# Substitutions in a nanobody against holo-[acyl-carrier-protein] synthase

The target is holo-[acyl-carrier-protein] synthase from Bacillales.

Target sequence: MIKGIGLDMIDLERVKQVVEKNPRFIERVLTEKEIKQFEKYEGNRKIEFLAGRFAAKEAYAKANGTGFGKHLSFTDVEILQVEDGRPHVTLPVKSGENVFVSITHTARSAAAQVIIEI

Starting nanobody, numbered sequentially along the chain: EVQLVESGGGLVQPGGSLRLSCAASGFTFRSYWMSWVRQAPGKGLEWVADIGNIRNPKYYVDSVKGRFTISRDNAKKSLYLQMNSLRAEDTAVYYCARLARPSLDGDHIDHRGQGTLVTVSS

All structures and binding effects here are computed estimates, not measurements.

## T28I+R101P

Q: Would the binder bind better or worse after T28I+R101P?

A: Better, by prediction, and this mutant becomes the working design. In CDR3, P101 gives up arginine's salt bridge to target E58 but still rests against target F68. CDR1 residue 28 only grazes the target, at K70 before and now H71 too. Proline may stiffen CDR3 usefully, though neither substitution can be credited alone.

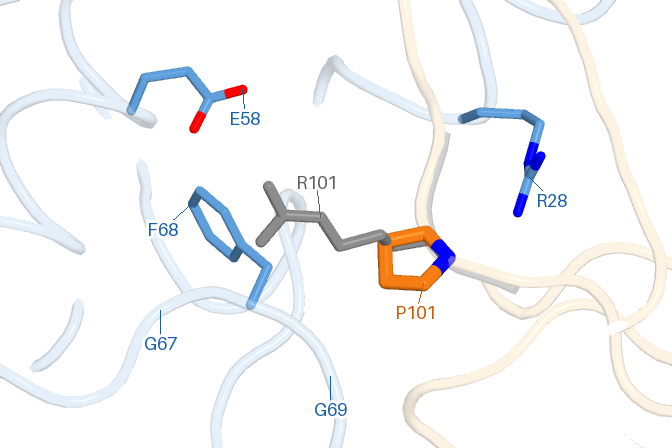
R101P near target E58 and F68, with the old side chain gray, the new one orange and target residues blue. Here and below, any dashes link polar atoms that lie close in one sampled model; the text follows the consensus of the predictions, so the two can differ.

## S31L+D50Y

Q: S31L+D50Y: good idea or bad idea for binding?

A: Good idea; predicted affinity rises, and both substitutions are kept. In CDR1, S31 skims target S73 and D76, whereas L31 packs against target H71. In CDR2, Y50 replaces a salt bridge to target R24 with a hydrogen bond and packing. The larger side chains may together bury more surface.

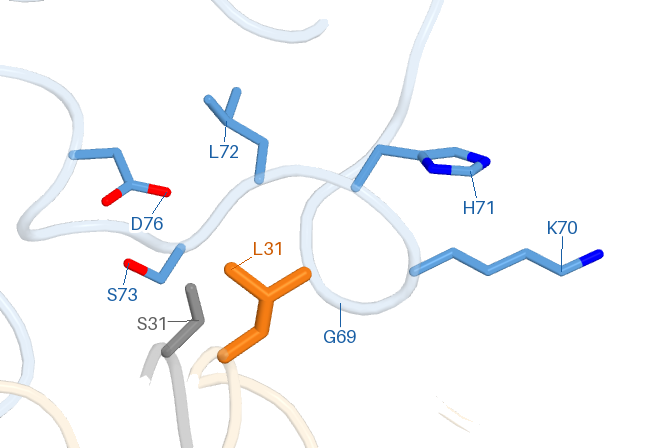
S31L beside target H71, S73 and D76.

## L99F

Q: Does binding get worse or better with L99F?

A: Much worse, most likely, so the prediction favors keeping L99. Both side chains lie against target R28, and binder L31 gains contacts with target L72 and S73. These contacts do not explain the loss; perhaps the rigid ring fits this CDR3 site poorly.

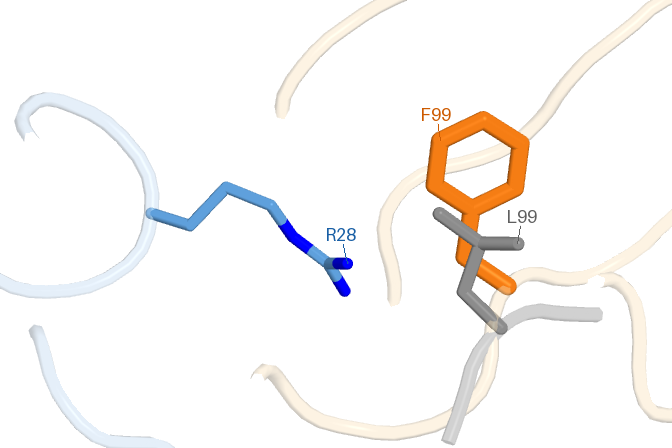
L99F beside target R28.

## L31Y+W33K

Q: Judge the L31Y+W33K mutant: does binding drop?

A: Yes, predicted binding drops sharply, and the pair is discarded. In the working design's CDR1, L31 meets target H71 and W33 lies across target R24, E27 and R28. The mutant cannot be placed reliably, so its contacts are unknown. Replacing a broad ring with a positive charge near arginines is a plausible cause, but L31Y may contribute.

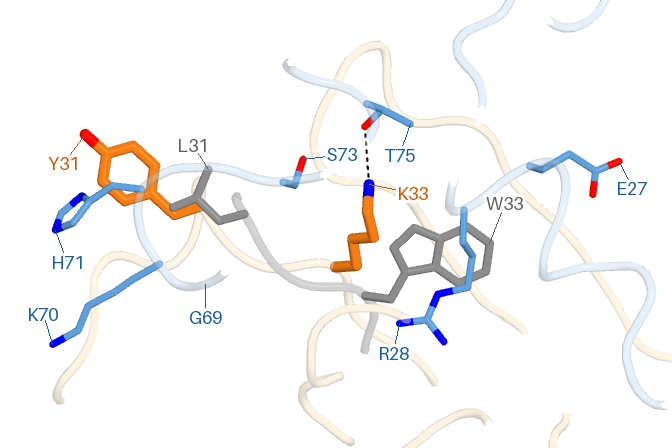
L31Y+W33K with target E27, R28 and H71.

## P101W

Q: Does P101W gain or lose affinity compared with the working design?

A: It loses a great deal of predicted affinity, so P101 stays. Proline touches target F68, while tryptophan also reaches G69 and S73. CDR1 gains some packing, but binder Y32 loses its hydrogen bond to the target K70 backbone and binder P57 leaves target E27. The bulk may displace neighboring loops.

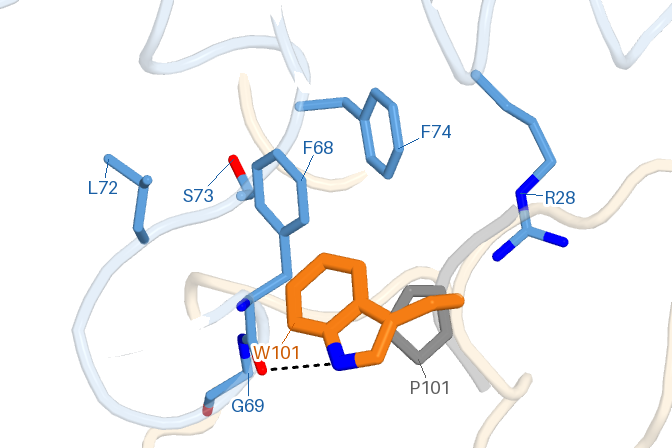
P101W near target F68, G69 and S73.

## Y32R+R55Y

Q: Could you tell me whether Y32R+R55Y improves affinity?

A: No, modelled affinity is steady, and neither substitution is kept. In CDR1, R32 still touches target G69 but lacks tyrosine's hydrogen bonds to the G69 and K70 backbone. In CDR2, Y55 packs against target E32 without the former salt bridge. New hydrogen bonds from binder N53 to target S73 and T75 may compensate.

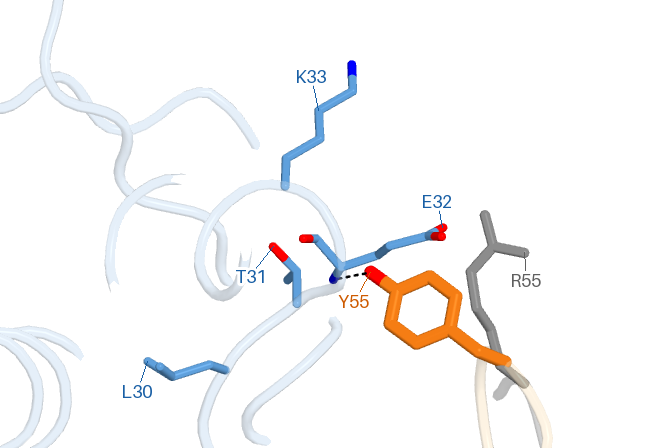
R55Y beside target E32.

## I28F

Q: Would the binder bind better or worse after I28F?

A: Neither; binding is expected to be similar, and I28 remains. Either side chain only brushes target K70 and H71, suggesting that extra hydrophobic surface has little to cover at this edge of CDR1.

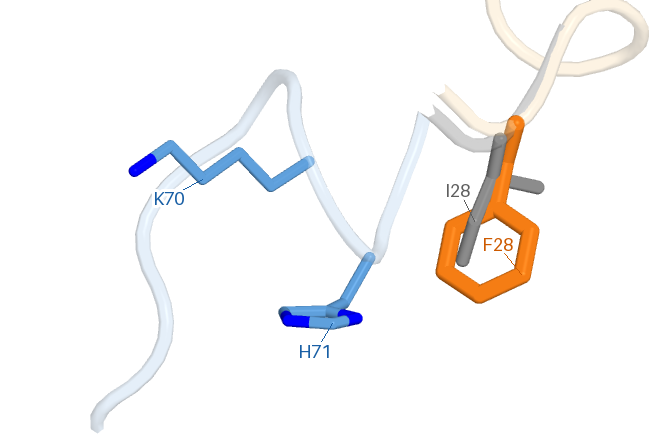
I28F near target K70 and H71.

## R55N+D107T

Q: Is R55N+D107T a good idea or a bad one?

A: Bad idea; predicted binding drops, and the working design stands. N55 loses arginine's packing and salt bridge with target E32. In CDR3, D107 hydrogen-bonds to target N22 and pairs with target R24 and R28, whereas T107 scarcely reaches N22 and R28. Both substitutions remove complementary charges, so either could be responsible.

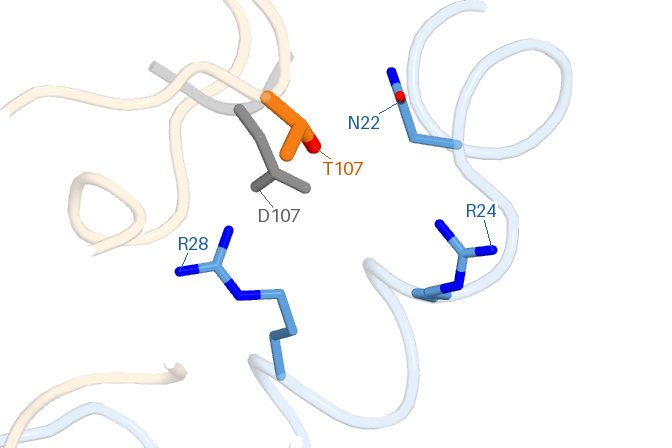
D107T with target N22, R24 and R28.

## N53S+A100M

Q: Can you tell whether binding gets worse or better with N53S+A100M?

A: Most likely neither, by prediction, and the pair is left out. CDR2 residue 53 has only a glancing contact with target T75 in either form. CDR3 residue 100 hydrogen-bonds to target R28 through its own backbone, which methionine supplies just as alanine does.

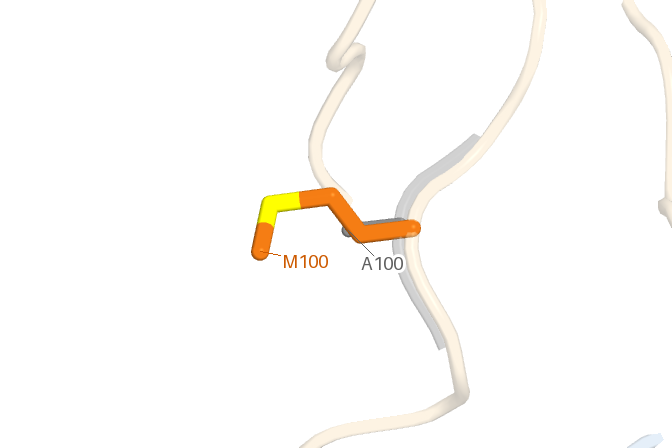
A100M, with no target residue near enough to show.

## I54P

Q: Judge the I54P mutant: does binding drop?

A: No, predicted binding climbs, and P54 joins the working design. Isoleucine and proline both just graze target T75, so the contacts offer no explanation. Proline restricts backbone rotation and may hold CDR2 in a shape suited to binding.

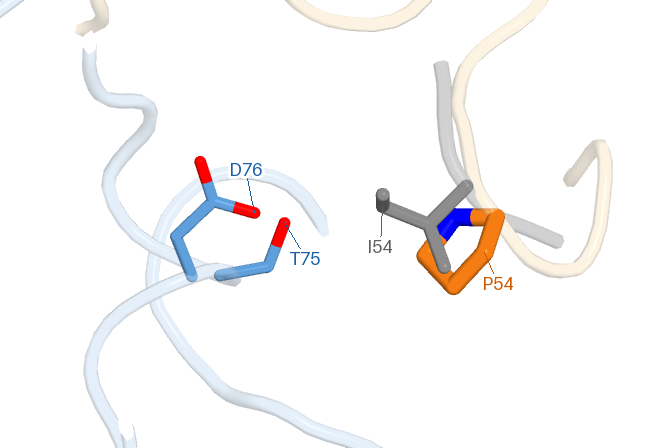
I54P near target T75 and D76.

## R30L+P102A

Q: Does R30L+P102A gain or lose affinity?

A: It loses heavily in computed affinity and is set aside. In CDR1, L30 cannot keep arginine's salt bridge to target D76. In CDR3, P102 nestles among target F25, R28, V29 and F74, while the smaller alanine reaches only R28 and F74. Lost charge pairing and looser hydrophobic packing may both matter.

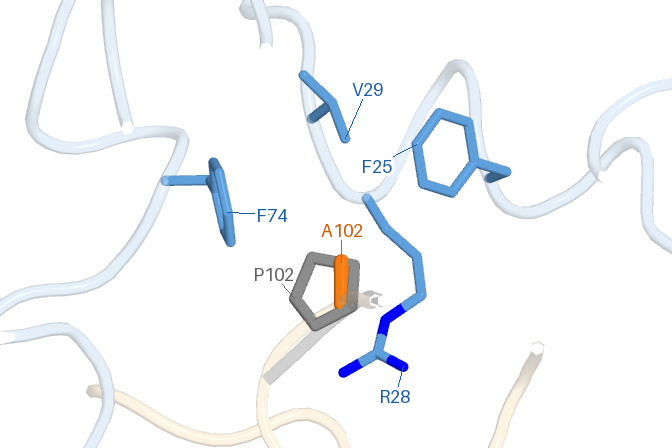
P102A among target F25, R28, V29 and F74.

## A100E

Q: Would you tell me whether A100E improves affinity?

A: No, predicted affinity is steady, so A100 stays. Its backbone hydrogen bond to target R28 survives, and binder D107 gains packing there, but the glutamate forms no salt bridge. As with methionine, the side chain seems to lie outside the interface.

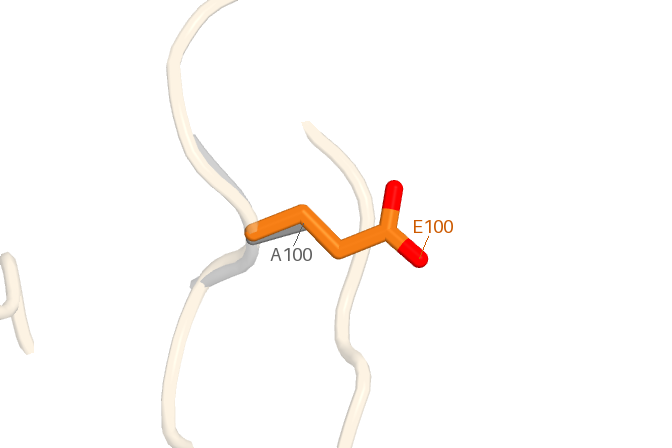
A100E, with no target residue within drawing range.

## P102Y

Q: Would the binder bind better or worse after P102Y?

A: Far worse, according to the prediction, and P102 is retained. Tyrosine keeps target F25, R28 and F74 but trades V29 for F54. Although its CDR3 neighbors gain packing, binder Y32 loses its hold on target G69 and K70. The larger ring may shift the binder in a way that compact proline avoids.

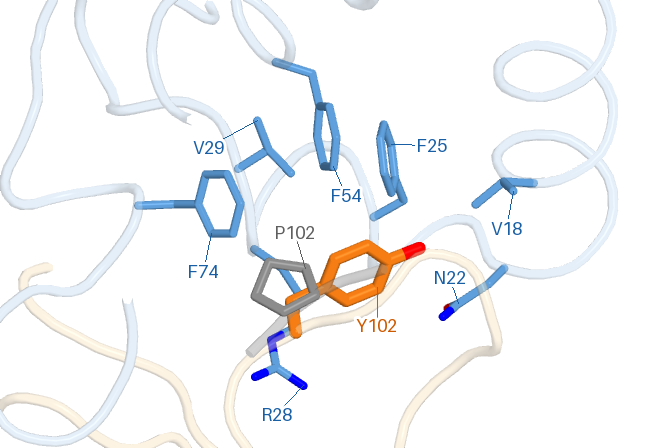
P102Y among target F25, V29, F54 and F74.

## L104F

Q: L104F: good idea or bad idea for binding?

A: Neither, really. Modelled binding holds steady, and L104 stays. This CDR3 leucine sits among target I10, R14, V15, F25 and F54, and phenylalanine adds V18. Binder L31 also gains target L72, but binder D105 loses its salt bridge to target R14, possibly cancelling the benefit.

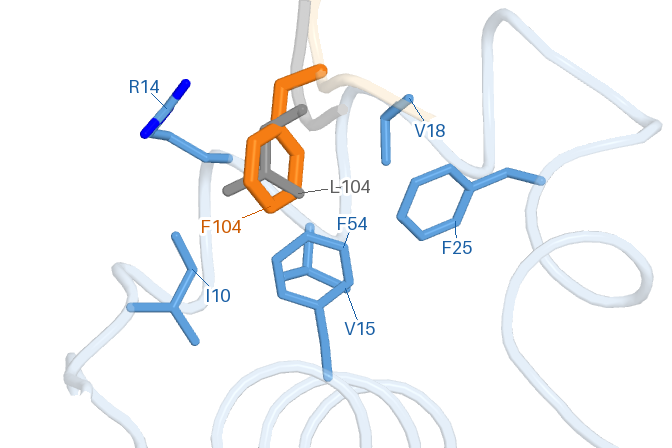
L104F among target I10, R14, V15, V18, F25 and F54.

## R55N+P101W

Q: Does binding get worse or better with R55N+P101W?

A: Much worse is the prediction, and neither substitution is adopted. N55 gives up arginine's salt bridge, now to target E27, and its packing against E32. W101 again spreads from target F68 to G69 and S73, even hydrogen-bonding to the F68 backbone, while binder Y32 again loses target K70. Given its earlier result alone, P101W could account for much of the drop.

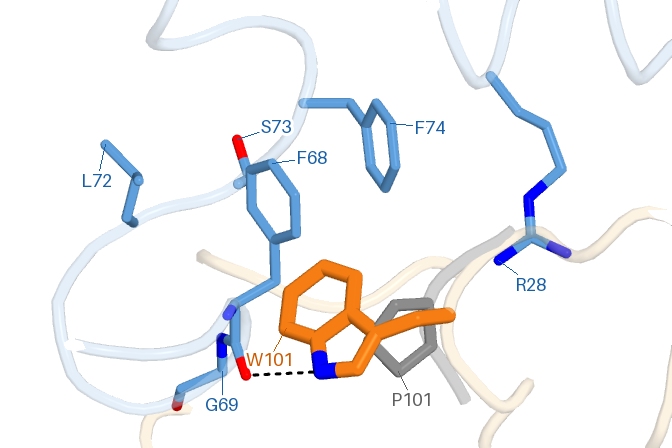
P101W beside target F68, G69 and S73.

## R30E+L99D

Q: Judge the R30E+L99D mutant: does binding drop?

A: Yes, computed binding drops steeply, and the working design is unchanged. E30 reverses the charge that pairs with target D76 and loses that contact. D99 exchanges leucine's packing against target R28 for a salt bridge to target R24, and binder Y32 loses its bond to target K70. The new charge pair apparently cannot offset the losses, though neither substitution is isolated.

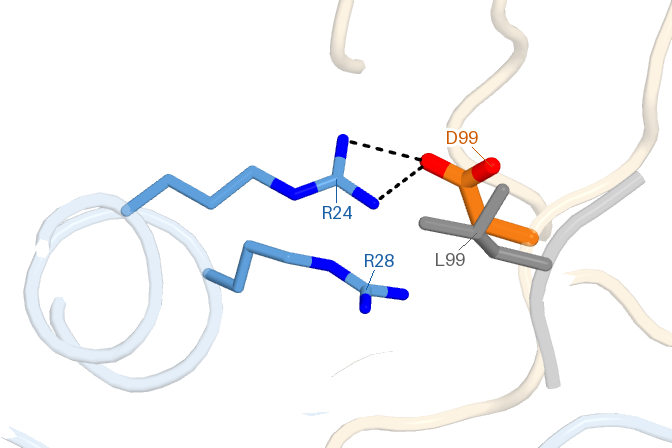
L99D near target R24 and R28.

## The final design

The best design carries T28I+S31L+D50Y+I54P+R101P. It is predicted to bind far better than the starting nanobody, with a confidently modelled interface.

Final sequence: EVQLVESGGGLVQPGGSLRLSCAASGFIFRLYWMSWVRQAPGKGLEWVAYIGNPRNPKYYVDSVKGRFTISRDNAKKSLYLQMNSLRAEDTAVYYCARLAPPSLDGDHIDHRGQGTLVTVSS

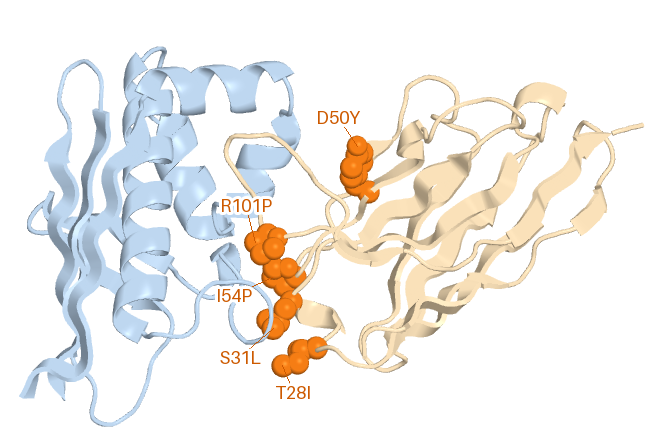
The final complex, with the target pale blue, the binder pale orange and side chains that differ from the start as orange spheres.

## What this target wants from a binder

The predictions favor a CDR3 with closely fitting nonpolar side chains: leucine at 99 against target R28, proline at 101 against target F68, and proline at 102 among target F25, V29 and F74. Position 104 accepts leucine or phenylalanine in its mostly hydrophobic pocket.

Around this core, they favor aromatic binder residues W33, Y50 and Y59 along target R24, with binder L31 at target H71 and proline at binder position 54. Charges are best kept complementary: binder D105 with target R14, D107 with target R24 and R28, R30 with target D76, and R55 near target E27 and E32. Evidence for these charges comes from contacts and paired substitutions, so their individual worth is uncertain.

Binder positions 28 and 100 tolerate the alternatives tried. The predictions argue against large rings at 99, 101 and 102, even where they add contacts. More tentatively, they disfavor shrinking P102, placing a charge at 33 or 99, and removing the charges at 30 or 107.